# Side-chain replacements in a minibinder against an antibiotic biosynthesis monooxygenase

A methionine on a target helix lies at the heart of this binding site, among leucines, alanines and a few charged residues. The target is an antibiotic biosynthesis monooxygenase from Gammaproteobacteria, or possibly one domain of it.

Target sequence: MLAISARIEVASKDIAAYIAAAQSIIEPTHAEPGCHLYAIAVDINLPNVIWITEQWENDDALLAHLAMPHIAEFMAFCGTVEITDMNVIRYDLSAVGPLVLPEA

Starting binder, 73 residues: MSEKMEEVVEKALEFMYEELRERGFTEKSVREFAREARKILKEEEEKGFEVSDLRPVLIEIYVRLEKFIKENQ

Modelled complex:
């Protein structure tokens, strides 16, 4: 199982269009085989910065995601806006589960 | 690049080539764009290219596609 943390910085003139386009891919992505988590958020301190948090069953699921028509359309849209920075980090997960807290 | 990654890249590139054809670009223009896209892929592969790098690399190629369309309209 793997997690992805993506930080995308978009020029201020383009951020509203980016958010609208990004909203359209959330539900179709949740329906993909092997998608465990897919969430897109605007940074609370930087209104032109987007965080994407993802969790995939394996590399095959992530590769299939990148080949989906809705993702191809979204990536084509991304070519039309000014993305000023992109940092994508992969985490290989040995275990996944709820945080176990001390006595409440 | 793994065989499965190559399949994803090929599918994405075919989508881009079809976009050019639908806009009325000639096969000569499609081959010219393909050469540029392959150069980007080769340069990224030389840096060490993993599955998690594929999204940023594909977006870079889509950025080049958009510029290519604008330059040749």
């Amino acid at each position: 199982m793997l997690a992805i943390s993506a930080r995308i910085e978009v020029a201020s003139k383009d951020i509203a269009a980016y958010i609208a386009a990004a909203q359209s891919i959330i539900e179709p992505t949740h329906a993909e085989p092997g998608c465990h988590l897919y969430a897109i958020a605007v940074d609370i301190n930087l209104p032109n910065v987007i965080w994407i948090t993802e969790q995939w069953e394996n590399d095959d699921a992530l590769l299939a995601h990148l080949a989906m028509p809705h993702i191809a359309e979204f990536m084509a849209f991304c070519g039309t806006v000014e993305i000023t920075d992109m940092n994508v980090i992969r985490y290989d997960l040995s275990a996944v589960g709820p945080l176990v807290l001390p006595e409440a | 690049m793994s065989e499965k990654m190559e399949e994803v890249v090929e599918k994405a590139l075919e989508f881009m080539y079809e976009e050019l054809r639908e806009r009325g670009f000639t096969e000569k223009s499609v081959r010219e764009f393909a050469r540029e896209a392959r150069k980007i892929l080769k340069e990224e592969e030389e840096k060490g290219f993993e599955v998690s790098d594929l999204r940023p690399v594909l977006i870079e190629i889509y950025v080049r596609l958009e510029k290519f369309i604008k330059e040749n309209q």

All structures and binding effects described here come from computational prediction, not from experiment.

Binder helix 1 lies along target Asp60, Leu63, Leu66, Ala67 and Ala72. Binder helix 3 covers the central methionine, target Met75, and reaches strands carrying target Glu54, Met86, Val88 and Arg90. Each trial modifies the current lead, initially the starting binder.

## Trial 1

With lysine in place of binder Tyr62 and glutamine in place of Val63, predicted affinity falls sharply. In the current lead, Tyr62 rests on target Met75 and Ala76, while Val63 grazes target Cys78 and Gly79. The variant cannot be placed reliably. Losing the ring from a nonpolar patch is a plausible cause, though the replacements are not separated.

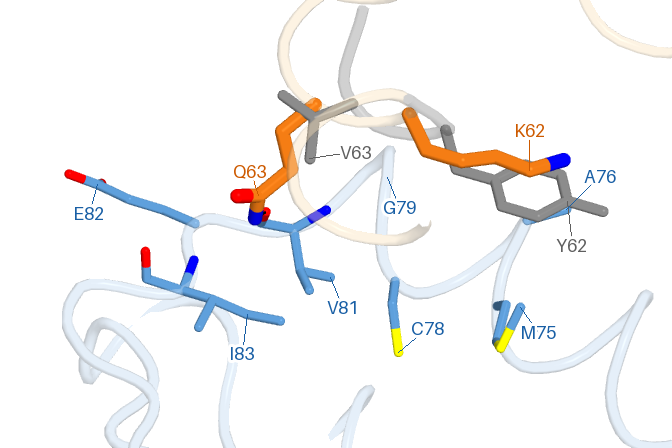
Lysine and glutamine in place of binder Tyr62 and Val63, with old side chains gray, new ones orange and target residues, including Met75, Ala76 and Cys78, blue. Each close-up shows one of several predicted models, with close polar atoms joined by dashes; some don't hold up in repeat predictions, and the text doesn't count them.

## Trial 2

Tyrosine in place of binder Phe15 is predicted to destabilize the complex greatly. The phenylalanine, on helix 1, lies against target Ala72, and the variant has no dependable pose. The added hydroxyl may lack room or a hydrogen-bonding partner there.

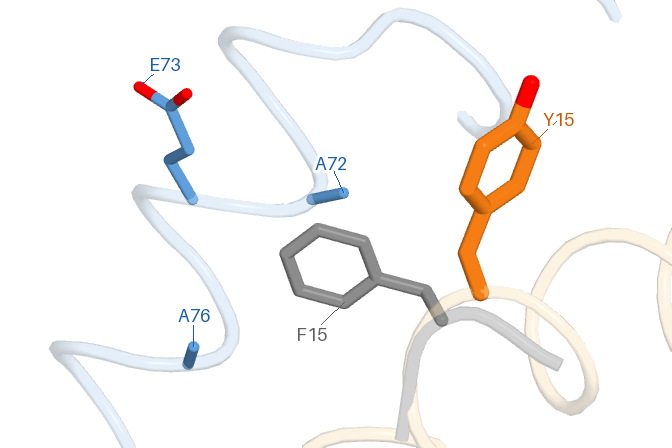
Tyrosine in place of binder Phe15, overlaid on the earlier pose beside target Ala72, Glu73 and Ala76.

## Trial 3

With leucine in place of binder Arg55, predicted affinity falls. The helix 3 arginine forms a salt bridge with target Glu54 and touches target Leu66, whereas leucine meets target Met75. Contacts also vanish from binder Val51 to target Asp59 and Leu63, and from binder Ser52 to target Arg90. The new nonpolar contact apparently cannot repay these losses.

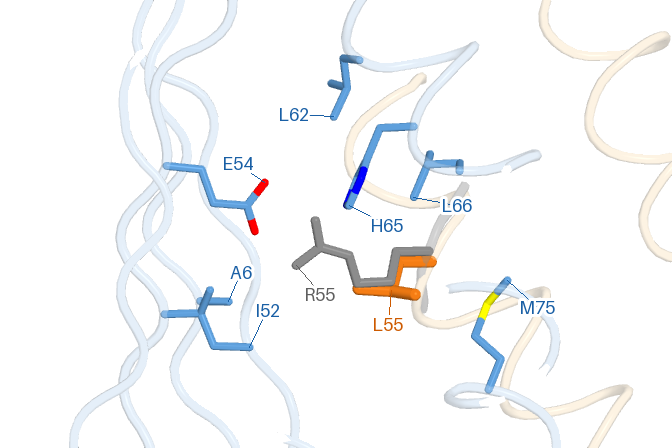
Leucine in place of binder Arg55, near target Glu54, Leu66 and Met75.

## Trial 4

Valine in place of binder Tyr62 and leucine in place of Val63 are together predicted to destabilize the complex severely. No reliable arrangement emerges. Valine is nonpolar but probably too short to cover target Met75 and Ala76 as the ring does; the leucine's share is unknown.

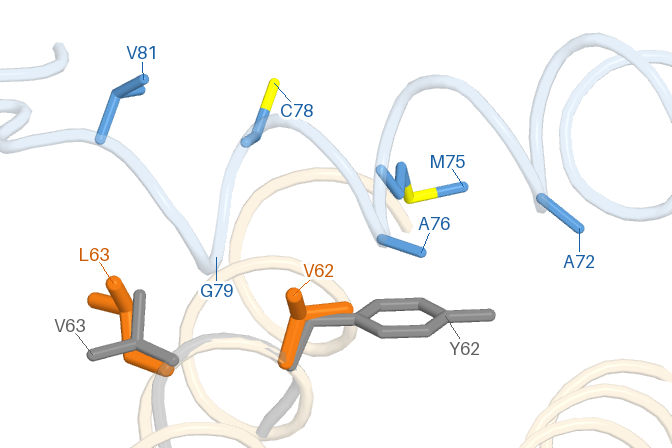
Valine and leucine in place of binder Tyr62 and Val63, overlaid on the earlier pose near target Met75, Ala76 and Cys78.

## Trial 5

With aspartate in place of binder Ile59 and serine in place of Glu66, predicted affinity falls steeply. On helix 3, Ile59 nestles among target Met75, Cys78 and Met86, and Glu66 lies against target Gly79 and Thr80. The variant's position is uncertain, but burying a carboxylate among nonpolar, sulfur-containing side chains is likely costly.

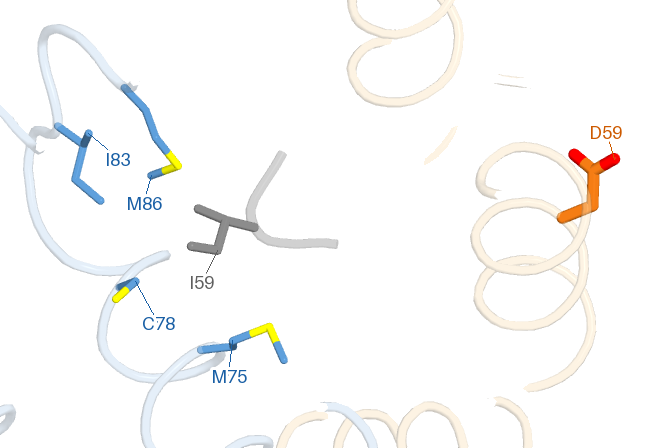
Aspartate in place of binder Ile59, overlaid on the earlier pose among target Met75, Cys78, Ile83 and Met86.

## Trial 6

Isoleucine in place of binder Lys4, with methionine in place of Lys11, is predicted to destabilize the complex strongly. On helix 1, position 4 trades its salt bridge with target Asp60 for contact with target Leu63, and position 11 settles onto target Ala67, which it previously skimmed. Binder Arg55 also leaves target Leu66. The lost charge pair may outweigh the added packing.

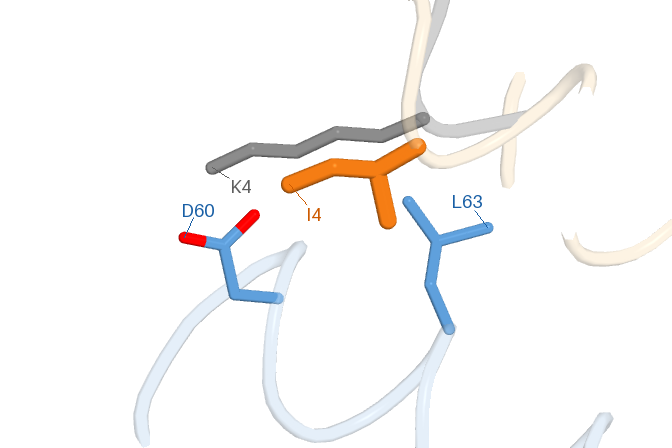
Isoleucine in place of binder Lys4, near target Asp60 and Leu63.

## Trial 7

With alanine in place of binder Ser52 and phenylalanine in place of Tyr62, predicted affinity rises. Phenylalanine keeps the ring on target Met75 and Ala76, while alanine only brushes target Val88 and Arg90, loosening the serine's contact with the latter. Binder Phe15 gains target Glu73, and binder Val51 loses target Asp59. A ring without a hydroxyl may suit the nonpolar patch better, but either replacement could be responsible. Both are carried forward.

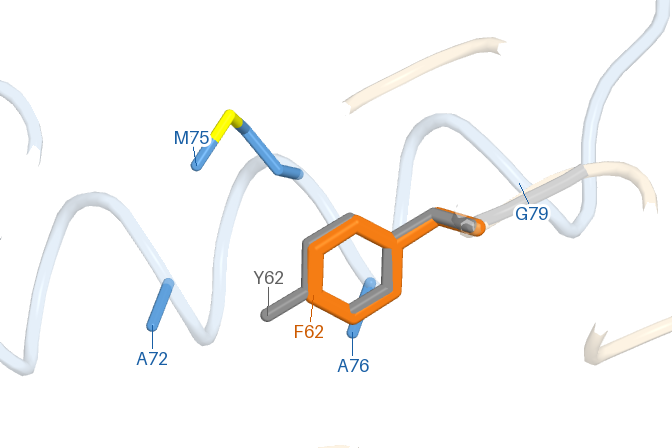
Phenylalanine in place of binder Tyr62, near target Ala72, Met75, Ala76 and Gly79.

## Trial 8

Isoleucine in place of binder Val51 is predicted to stabilize the complex. At the start of helix 3, valine touches target Leu62 and Leu63; isoleucine keeps these and reaches target Asp59 and Arg90. Its extra carbon seems to fill space between the target's helix and strand. Ile51 joins the current lead.

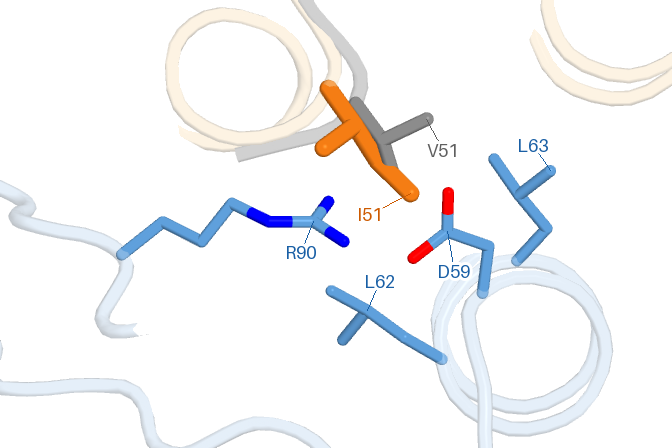
Isoleucine in place of binder Val51, among target Asp59, Leu62, Leu63 and Arg90.

## Trial 9

With leucine in place of binder Ile59 and alanine in place of Glu66, predicted affinity falls. Leucine keeps target Cys78 and Met86 but exchanges Met75 for Ile83, and alanine keeps target Thr80 but loses Gly79. A new contact from binder Phe62 to target Ala72 apparently does not compensate.

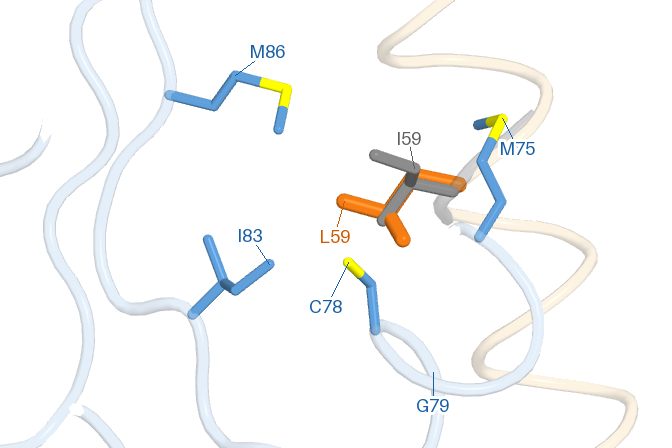
Leucine in place of binder Ile59, near target Met75, Cys78, Ile83 and Met86.

## Trial 10

Leucine in place of binder Ile59, now alone, is predicted to destabilize the complex. The side chain again shifts from target Met75 to target Ile83. Since the two amino acids are isomers, this pocket seems sensitive to where the side chain branches.

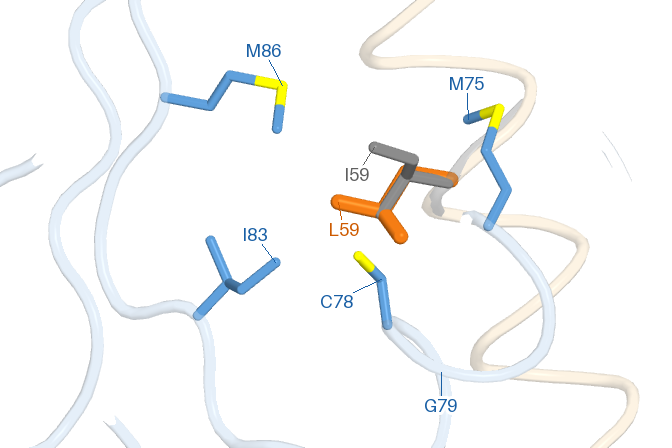
Leucine in place of binder Ile59, with target Met75, Cys78, Gly79, Ile83 and Met86.

## Trial 11

With only alanine in place of binder Glu66, predicted affinity falls. Glutamate lies along target Gly79 and Thr80, which alanine scarcely reaches. No salt bridge is involved, so the glutamate may contribute mainly through its length.

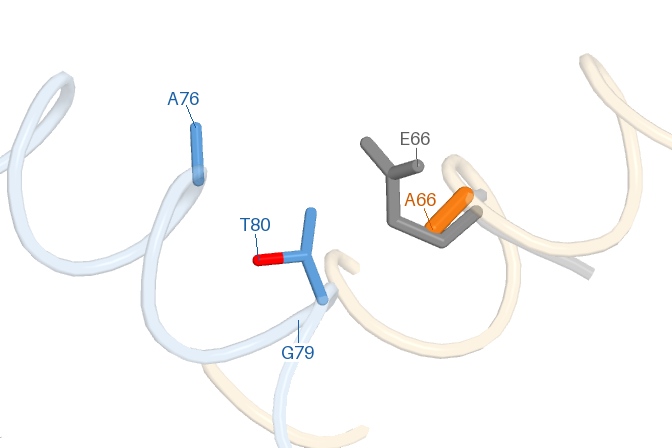
Alanine in place of binder Glu66, near target Ala76, Gly79 and Thr80.

## Trial 12

Lysine in place of binder Val63, with alanine in place of Glu66, leaves predicted affinity essentially unchanged. Lysine only grazes target Gly79, while alanine here rests on target Thr80. The lysine appears to offset the alanine's cost, though the contacts do not clearly show how. Neither is kept.

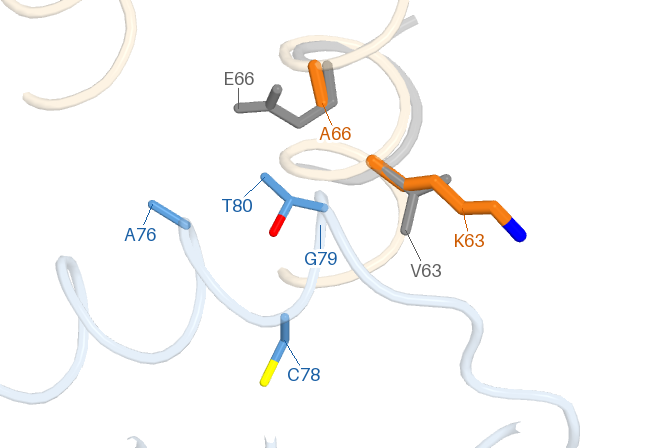
Lysine and alanine in place of binder Val63 and Glu66, near target Cys78, Gly79 and Thr80.

## Trial 13

With glutamine in place of binder Ser29 and glycine in place of Glu50, predicted affinity holds about level. These positions, in helix 2 and a loop respectively, make no lasting target contact before or after, which probably explains the result. Binder Ala52 gains contact with target Val88, but the current lead is retained.

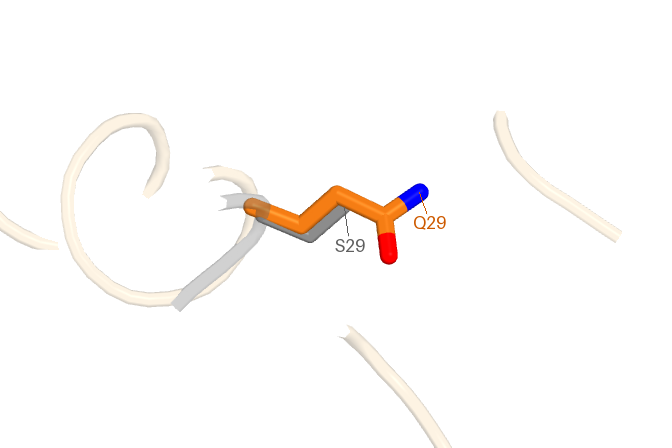
Glutamine in place of binder Ser29, with no target residue close enough to show.

## Trial 14

Glutamine in place of binder Lys4 and methionine in place of Phe62 are predicted to destabilize the complex greatly. Glutamine turns the salt bridge with target Asp60 into a hydrogen bond and touches target Leu63. Methionine still meets target Met75 and Ala76, but lacks a flat, rigid ring. Losing the charge, the ring or both could account for the fall.

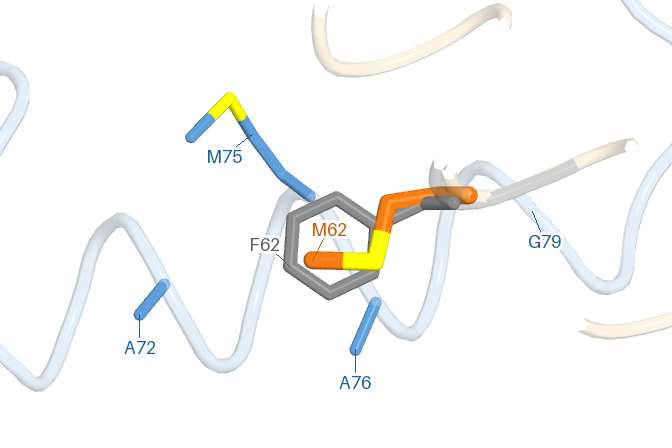
Methionine in place of binder Phe62, near target Ala72, Met75 and Ala76.

## Trial 15

With valine in place of binder Ile51 and isoleucine in place of Val63, predicted affinity falls. Position 51 gives up target Asp59 and Arg90, position 63 still skims target Cys78 and Gly79, and binder Arg55 gains target Leu66. Because it reverses trial 8, the shorter residue at 51 is the likelier cause.

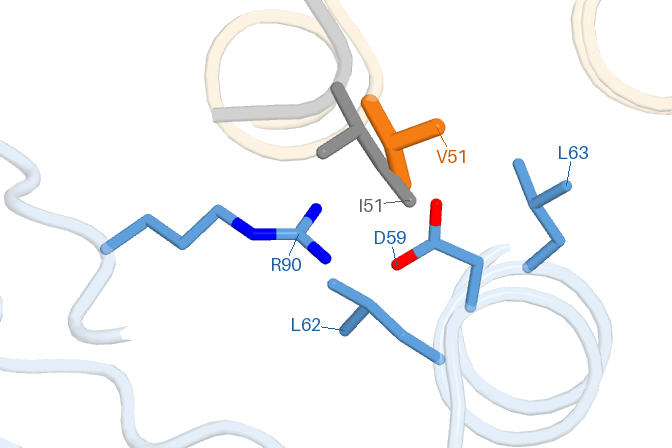
Valine in place of binder Ile51, among target Asp59, Leu62, Leu63 and Arg90.

## Trial 16

Valine in place of binder Phe62 makes predicted affinity fall sharply. The ring covering target Met75 and Ala76 is gone, and no trustworthy pose remains. This isolated replacement suggests that nonpolar character alone is insufficient here.

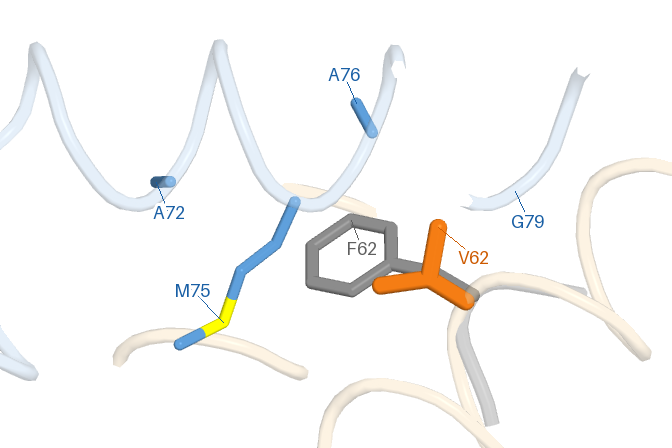
Valine in place of binder Phe62, overlaid on the earlier pose near target Met75 and Ala76.

## Trial 17

Arginine in place of binder Leu54 is predicted to destabilize the complex severely. The helix 3 leucine sits against target Leu66, and the variant cannot be positioned with confidence. A long, charged side chain probably fits poorly into this nonpolar contact.

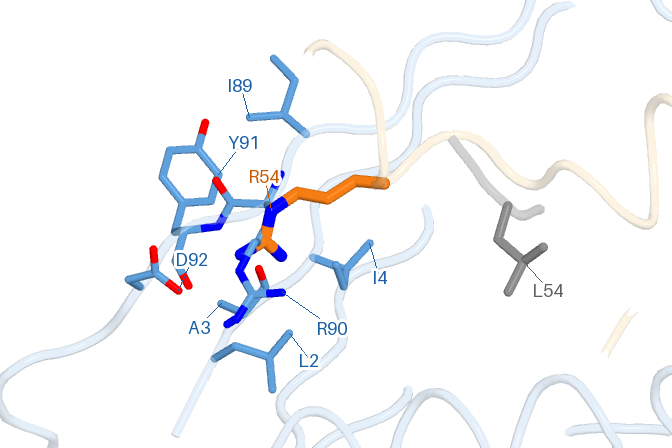
Arginine in place of binder Leu54, overlaid on the earlier pose, with target Ile4, Ile89, Arg90 and Tyr91.

## What the target wants from a binder

The best design comes from trial 8, with alanine in place of Ser52, phenylalanine in place of Tyr62 and isoleucine in place of Val51. Its predicted affinity is far above that of the starting binder, and its interface is modelled confidently.

Final sequence: MSEKMEEVVEKALEFMYEELRERGFTEKSVREFAREARKILKEEEEKGFEIADLRPVLIEIFVRLEKFIKENQ

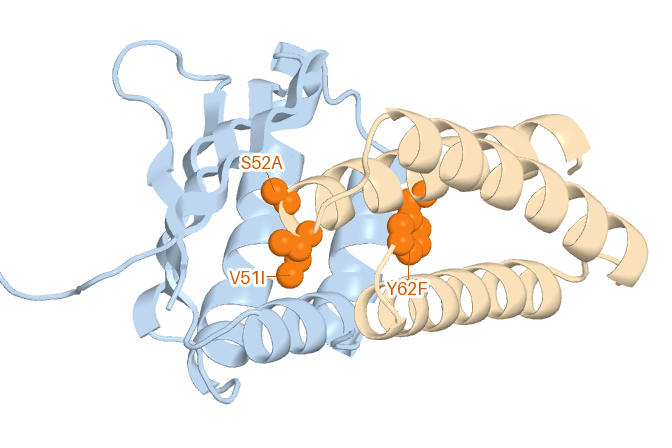
The final complex, with the target pale blue, the binder pale orange and side chains that differ from the start as orange spheres.

The predictions favor a closely fitted nonpolar face on binder helix 3. Around target Met75, this means an aromatic ring at binder position 62 and isoleucine at 59. Further along, they favor isoleucine at 51, between target Leu63 and Arg90, and leucine at 54, against target Leu66. On helix 1, phenylalanine at 15 suits target Ala72. Binder Met5, Val8, Pro56 and Leu58 complete the packing but are untested, and Ala52 is never tested alone.

The predictions also favor positive partners for the target's acids: binder Arg55 for target Glu54 and, less certainly, binder Lys4 for target Asp60. Glutamate at binder position 66 is preferred to alanine, except that alanine paired with lysine at 63 does about as well.

They disfavor charge at binder position 54 and probably at 59 and 62, a hydroxyl on the ring at 15, leucine at 55 or 59, and removal of the ring at 62.